The starting design was a 64-residue minibinder set against a WYL domain-containing protein from Oceanospirillales, of which the sequence here may be one domain.

Target: MTGRALEVRYLSRSKSEMHDFILHPQGIVVRYRVTYLLAMAGDYDDVRQFALNRIHSARISEQPGRVNPGFRLQAYVHSGAFGYPMSPEPVVLRARVRPAVAWLLRETPLSESQVLSAEADAGGWYQLEARVPDDRQTQWWLQSMGAEIDVLEPRAWRDAIHRQARQILGQETGEAK

Starting design: NKLYEFLKNNPDIALKYIRKYLLEEYRKKYGFFALGIPPYTWEEAIKLVAEIIEKEGEPEEVLQ

Co-folded model of the target and the binder:
């Protein structure tokens, strides 16, 4: 990639001050309504996250874009930079899903190991099994499906989802304080 | 190619449209139930935004 470096004015999160960076773009990610520019800053090789809503201005730099030959965008996203600490091994997810989620999973499988039943059962559920990462992005995806997914295994994940649901309902009654 | 090259050379404008359109287009297509959001390279994001603008018409603020 022969990308160009950018001169960026950025509002620092730790202080309400504008800072100037020379950024070497590596990618764009969207997470929970925030879009980030992934870039190296100056001469440093670590890839950092710059929220687009904090970029005040940007222009093409006279400095050439740097390449980090060891950086892989997909690996960076899955390395836990955007999630909780990960188990070193994938986890077997067993779940049942409603038709809309089944349709989505046929279009975008969770992993190469995904098995999804061809037809719904009498209760309107499709059976799902896949090896998935044990990370925050996976947990957030499962939570985002709400009642359209019923996680069966791992039991710890099922229990955590149910605990969260009970806490949400407790807000309605005001008893879980 | 013309809008794509313009955006490549004007990152301030490109970043505004990436922020504005990338999240909204993704949510429109996949809704809140989407399985993650795939990362884009810098060039892929600009190309996608350029295609969105050309398909849906150009807002006046893009070219000022």
């Amino acid at each position: 990639m022969t990308g160009r470096a950018l001169e960026v004015r950025y509002l620092s999160r730790s202080k309400s001050e504008m800072h100037d960076f020379i950024l070497h773009p590596q990618g764009i990610v969207v997470r929970y309504r925030v879009t980030y520019l992934l870039a190296m800053a100056g001469d440093y090789d670590d890839v950092r996250q710059f929220a687009l809503n904090r970029i005040h201005s940007a222009r093409i730099s006279e400095q050439p874009g740097r390449v980090n030959p060891g950086f892989r965008l997909q690996a960076y996203v899955h390395s836990g930079a955007f999630g909780y600490p990960m188990s070193p091994e994938p986890v077997v997810l067993r779940a049942r899903v409603r038709p809309a989620v089944a349709w989505l999973l046929r279009e975008t499988p969770l992993s190469e190991s995904q098995v999804l039943s061809a037809e719904a059962d009498a209760g309107g559920w499709y059976q799902l099994e896949a090896r998935v990462p044990d990370d925050r992005q996976t947990q957030w995806w499962l939570q985002s499906m709400g009642a359209e997914i019923d996680v069966l295994e791992p039991r710890a994940w099922r229990d955590a989802i149910h605990r969260q649901a009970r806490q949400i309902l407790g807000q309605e009654t005001g008893e879980a304080k | 190619n013309k809008l794509y090259e313009f955006l490549k050379n004007n990152p301030d404008i490109a970043l505004k449209y990436i922020r504005k359109y990338l999240l909204e287009e993704y949510r429109k297509k996949y809704g809140f139930f989407a399985l993650g959001i795939p990362p884009y390279t810098w060039e892929e994001a600009i190309k996608l935004v350029a295609e969105i603008i050309e398909k849906e018409g150009e807002p006046e603020e893009v070219l000022q």

Structures and outcomes alike came from computer prediction, with nothing measured in a laboratory.

The binder's second helix lay across the target. At one end, P11 and D12 sat around target A58. Further along, L15, I18, R19 and L22 covered a hydrophobic patch that included target I28, V30 and L52, while L23 and the positively charged R27 lay near target R33. In the following binder loop, F33 met target S144 and L35 met target W141.

A short binder strand then placed P39 against target L73, Q74 and V77, and paired the backbone of Y40 with that of target I28. From the binder's third helix, W42 nestled among target L6, P25, I28 and L37, and A45 rested on target I28.

## Variant 1: A45K

The predicted effect of A45K was strongly negative. Alanine had put its small methyl group against target I28, whereas with lysine the binder could not be placed reliably at all. A long, charged side chain probably could not fit this crowded hydrophobic spot. The starting design remained the parent sequence.

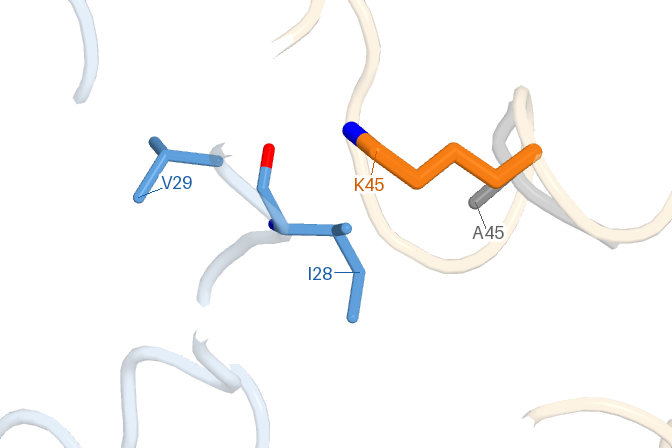
A45K laid onto the earlier pose, with the old side chain gray, the new one orange, and target I28 and V29 blue. Each close-up shows one of several predicted models, with close polar atoms joined by dashes; the discussion ignores those that don't recur across predictions.

## Variant 2: F33Y+Y40T

F33Y+Y40T was predicted to be tolerated, but brought no gain and was not kept. Binder F33 had rested on target S144, while tyrosine only grazed target W141. Threonine at binder position 40 preserved the hydrogen bond to target I28. That bond joined backbone atoms, which may explain why the aromatic ring seemed dispensable.

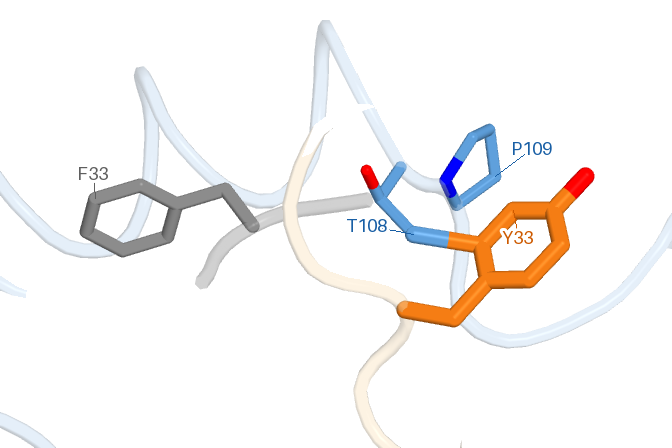
F33Y beside target T108 and P109, with the old binder laid onto the new pose.

## Variant 3: A34K

A34K performed on a par with the parent sequence in silico and was set aside. The loop alanine had brushed target W141, and lysine made similarly faint contact with target Q137. The pose shifted, bringing binder F33 onto target L110 and giving binder I37 a backbone hydrogen bond to target Y84, without net benefit.

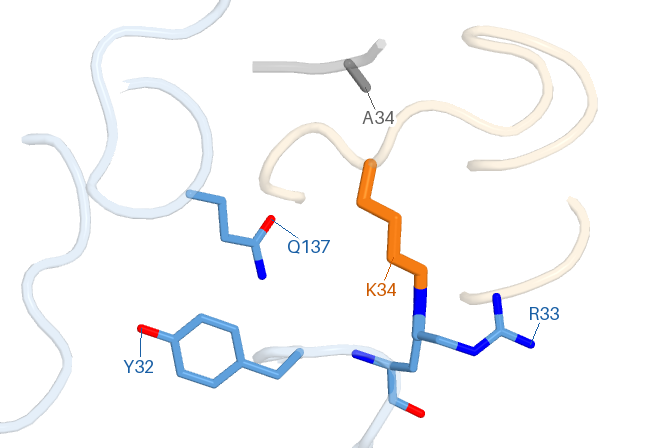
A34K near target Y32, R33 and Q137, shown in the new pose.

## Variant 4: A34F

For A34F, the predicted effect was neutral, and the parent sequence stood. In a shifted pose, the phenylalanine settled against target L110 and W141, where alanine had only skimmed the tryptophan. An aromatic ring suits such hydrophobic neighbours, so the contacts alone did not explain the lack of gain.

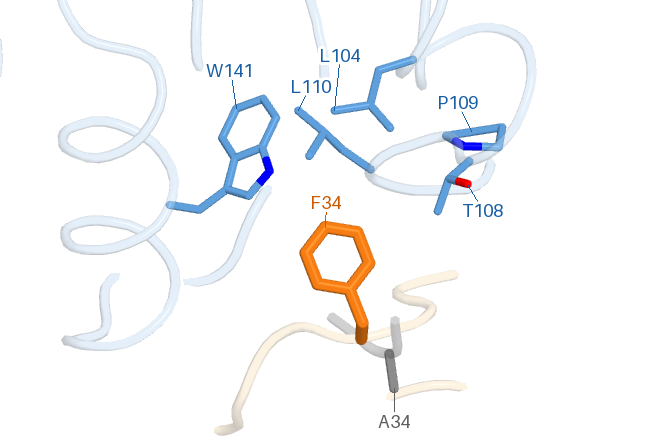
A34F among target L104, T108, P109, L110 and W141.

## Variant 5: A34G

A34G was predicted to be advantageous and gave the new parent sequence. Glycine lost even alanine's light touch on target W141, but its neighbours gained. Binder F32 lay against target T108 and formed a backbone hydrogen bond with target P109, while binder L35 reached target V132. Since neither lysine nor phenylalanine had helped, glycine's backbone freedom plausibly let the loop settle differently.

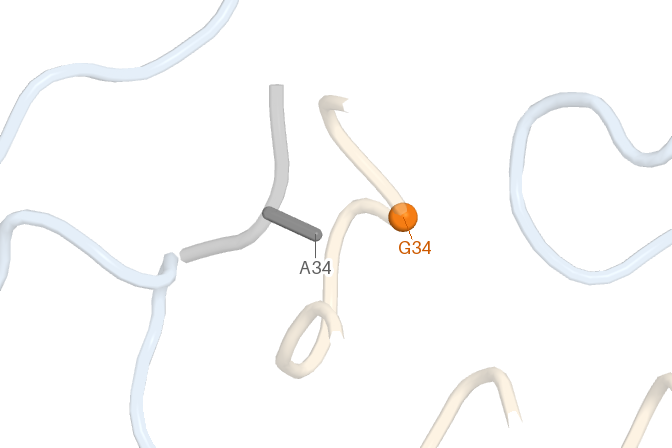
A34G in the new pose, with no target residue near enough to draw.

## Variant 6: G31A+F32H

G31A+F32H underperformed in silico and was dropped. Binder G31 had skirted target P109, L110 and S111, whereas alanine found no lasting partner. Binder F32 had contacted target R33, T108 and W141 and bonded to the backbone of target P109, but histidine kept only a glancing contact with target R33. A stiffer loop, a more polar ring or both could have been responsible.

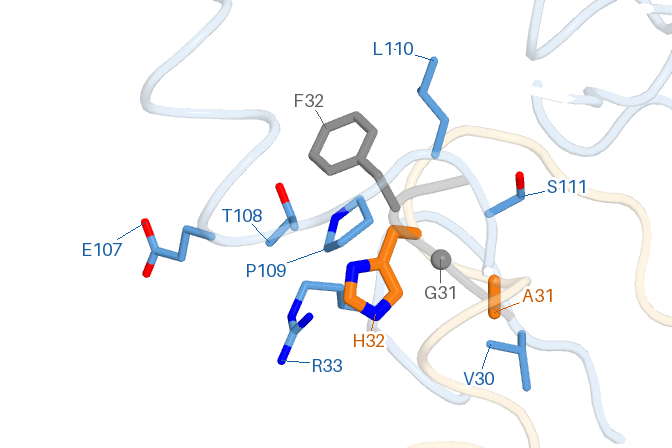
G31A+F32H with target V30, R33 and the stretch from E107 to S111.

## Variant 7: F32P

F32P was predicted to be damaging and was not retained. Like histidine, proline merely grazed target R33, and having no amide hydrogen, it cannot donate a backbone hydrogen bond. The bond to target P109 disappeared, binder L35 moved from target V132 to T138 and W141, and binder P11 and D12 lost some packing. Losing the aromatic ring or restricting the backbone may have unsettled the loop.

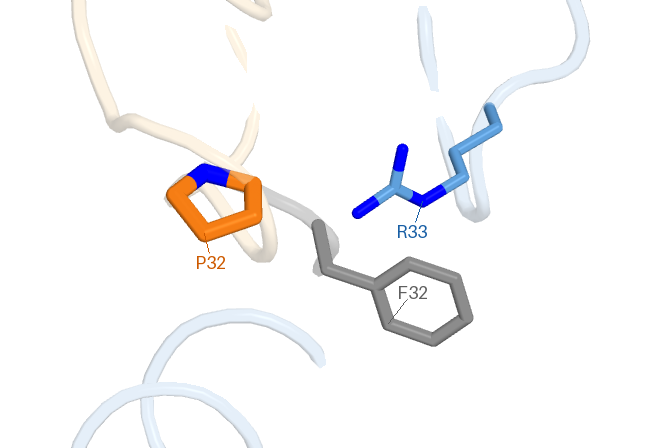
F32P next to target R33, shown in the new pose.

## Variant 8: L23R+P39A

L23R+P39A outperformed the parent sequence in silico, and both mutations were carried forward. Arginine, like leucine before it, made only marginal contact with target R33. Alanine kept proline's contact with target L73 but gave up target Q74 and V77.

Elsewhere, binder K29 formed a salt bridge with target E112, Y30 met target L110, and L35 met target T138. Binder F32 let go of target T108 and P109, so those contacts were apparently not essential, and I37 left target V30. The gain may have come from this rearrangement, and neither mutation could be credited alone.

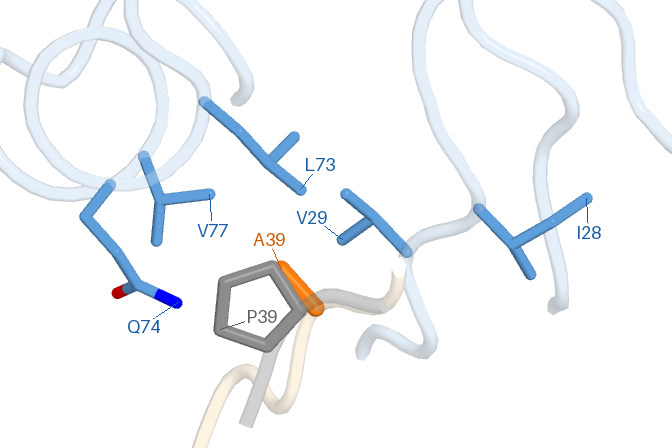
P39A in the new pose, with target I28, V29, L73, Q74 and V77.

## Variant 9: Y30L

Y30L had a negative predicted effect, so tyrosine stayed. Its ring had lain against target L110 and S111, while leucine held no stable contact. The salt bridge from binder K29 to target E112 also went, as did the contact of binder L22 with target V30, although binder F33 gained target T108. The shorter side chain perhaps supported this end of the helix less well.

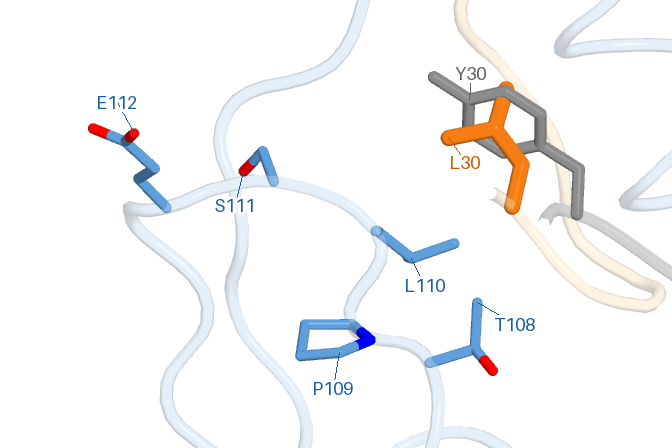
Y30L alongside target T108, P109, L110, S111 and E112.

## Variant 10: P38M

The predicted effect of P38M was positive, and it joined the parent sequence. Both proline and methionine leaned on target V30 and shared a backbone hydrogen bond with it. Binder Y26 gained a hydrogen bond to the backbone of target Y32, while binder Y30 left target L110. Methionine adopts strand geometry more readily than proline, which may have eased pairing with the target's strand.

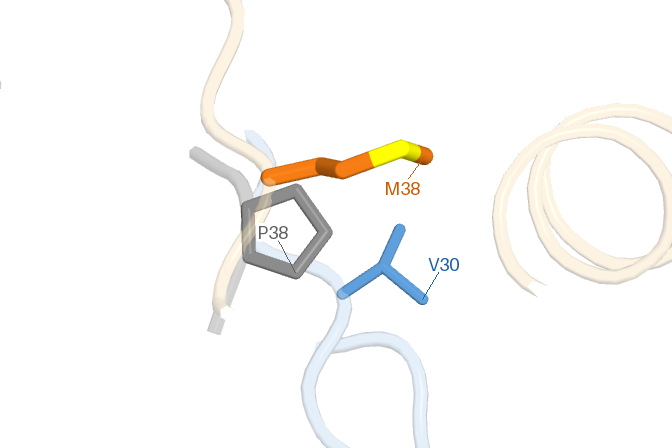
P38M against target V30.

## Variant 11: G36L+I37F

G36L+I37F was predicted to be damaging and was discarded. Binder G36 had made only light contacts, whereas leucine pressed against target L110 and S111. Phenylalanine kept isoleucine's contacts with target R31 and V77 and added target V29 and F82. However, binder Y26 lost its hydrogen bond to target Y32. The extra bulk or the loss of glycine may have distorted the loop despite the added packing.

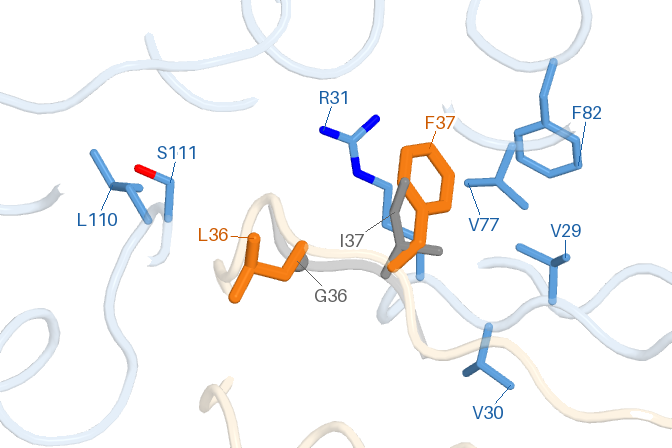
G36L+I37F with target V29, V30, R31, V77, F82, L110 and S111.

## Variant 12: L35T

L35T left the predicted performance essentially unchanged and was not adopted. Leucine had sat against target L110, T138 and W141, while the smaller, more polar threonine had no consistent partner. Meanwhile, binder Y30 gained target E112, and binder F32 gained target L105 and T108. These replacements may have offset the loss, suggesting a loop with several comparable arrangements.

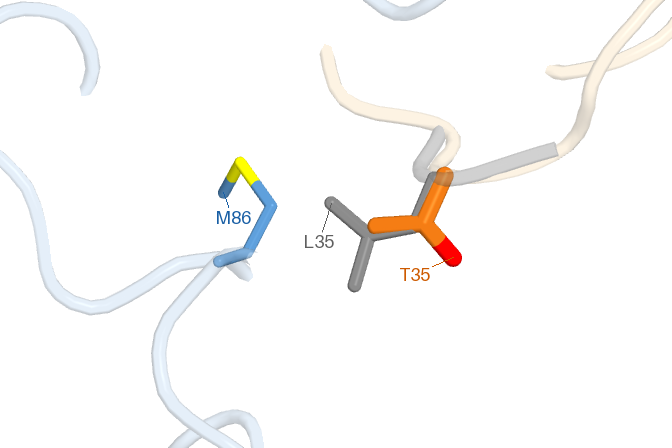
L35T and target M86, shown in the new pose.

## Variant 13: E43R

With E43R, the design outperformed the parent sequence in silico and replaced it. Glutamate had touched target T2, but arginine made no persistent contact. Binder P11 moved from target A58 and R59 to target R4. Binder D12 gained target R59 and I60 while losing its hydrogen bond to target A58. The charge reversal may have acted indirectly, as the contacts offered no clear explanation.

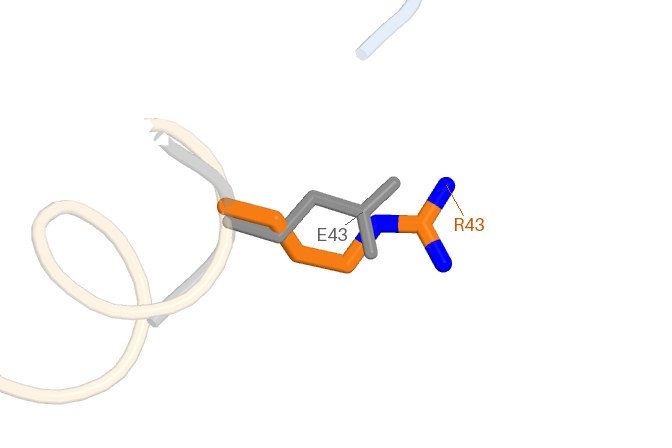
E43R in the new pose, with no target residue within drawing distance.

## Variant 14: G36Y

G36Y was predicted to be severely damaging and was rejected. Glycine had hovered by target V30, R31 and Y32. Tyrosine instead reached target S111 and P133 and hydrogen-bonded to the backbone of target R131, while binder P11 and D12 partly reverted to their earlier contacts. Both variants that replaced G36 fared worse, suggesting that the loop needed a small or flexible residue here.

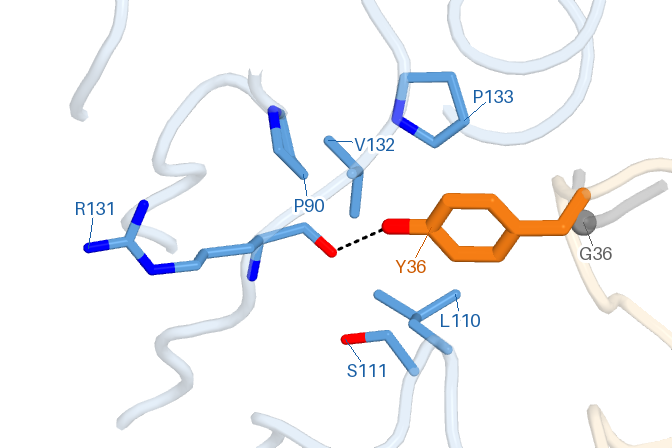
G36Y in the new pose, among target P90, L110, S111, R131, V132 and P133.

## Variant 15: N10D+Y30H

Together, N10D+Y30H had a negative predicted effect, and neither was kept. Aspartate lost asparagine's faint contact with target I60. Binder Y30 by now had no regular target partner, and histidine only brushed target P109 and L110. Binder N9 gained a hydrogen bond to target R4, and the contacts of binder P11 and D12 shifted again. The result echoed Y30L, but could not be assigned to either mutation.

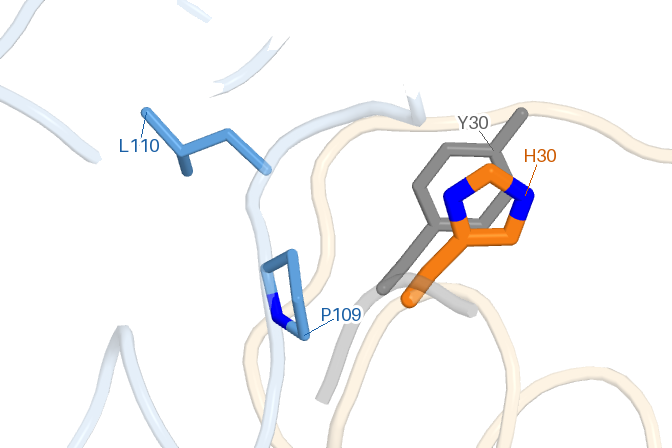
Y30H near target P109 and L110, shown in the new pose.

## Variant 16: I37L

I37L was predicted to be tolerated, and the parent sequence was retained. Leucine preserved isoleucine's contacts with target V29 and R31 and added target V77, while binder N10 gained target I60. The site seemed to accept either of these similarly sized aliphatic side chains.

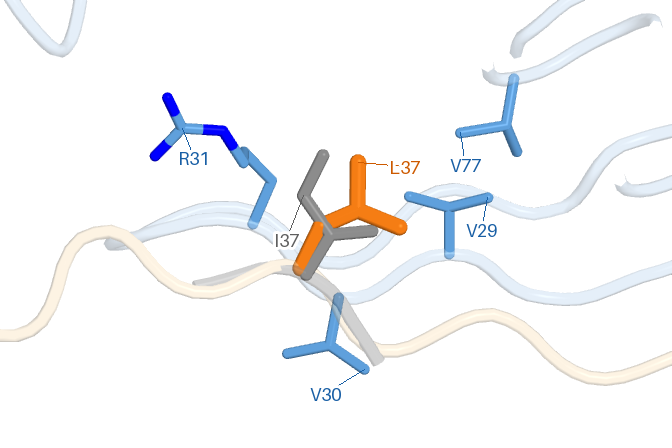
I37L in the new pose, with target V29, V30, R31 and V77.

## What the predictions favored

The best design came from variant 13 and carried L23R+A34G+P38M+P39A+E43R. It far outperformed the starting design in silico.

Final design: NKLYEFLKNNPDIALKYIRKYLREEYRKKYGFFGLGIMAYTWREAIKLVAEIIEKEGEPEEVLQ

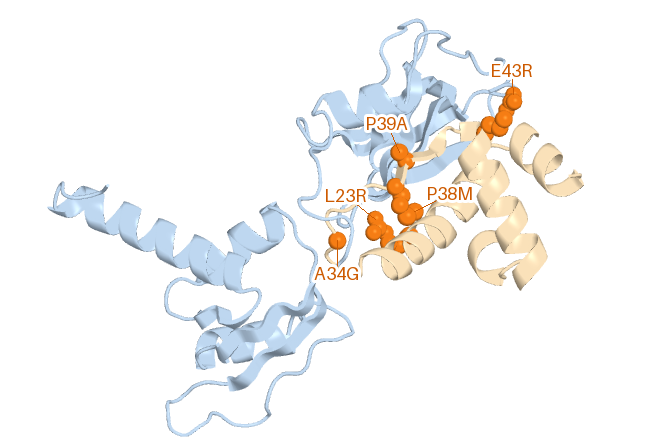
The final complex, with the target pale blue, the binder pale orange, and side chains that differ from the start as orange spheres.

The final interface was confidently predicted and centred on the target strand containing I28 and V30. Binder M38 and Y40 paired with its backbone, I37 lay on target V29 and R31, and A39 met target L73. Hydrophobic binder residues L15, I18, L22, W42 and A45 covered the patch around target I28, V30 and L52, with W42 also bonding to the backbone of target Q26. Binder R23 and Y26 hydrogen-bonded to the backbone of target Y32, R23 also bonded to target T35, and P11 and D12 sat by target I60. Many of these positions were never mutated, so their importance was inferred from structure alone.

On the binder, the predictions favored this hydrophobic face, with a small residue at 45, methionine over proline at 38, and isoleucine or leucine at 37. They also favored glycine at 34 and 36, tyrosine at 30, phenylalanine at 32, arginine over glutamate at 43, and arginine at 23 combined with alanine at 39. They argued against leucine at 30 and proline at 32, and most strongly against lysine at 45 and a bulky tyrosine at 36, even though that tyrosine made new contacts.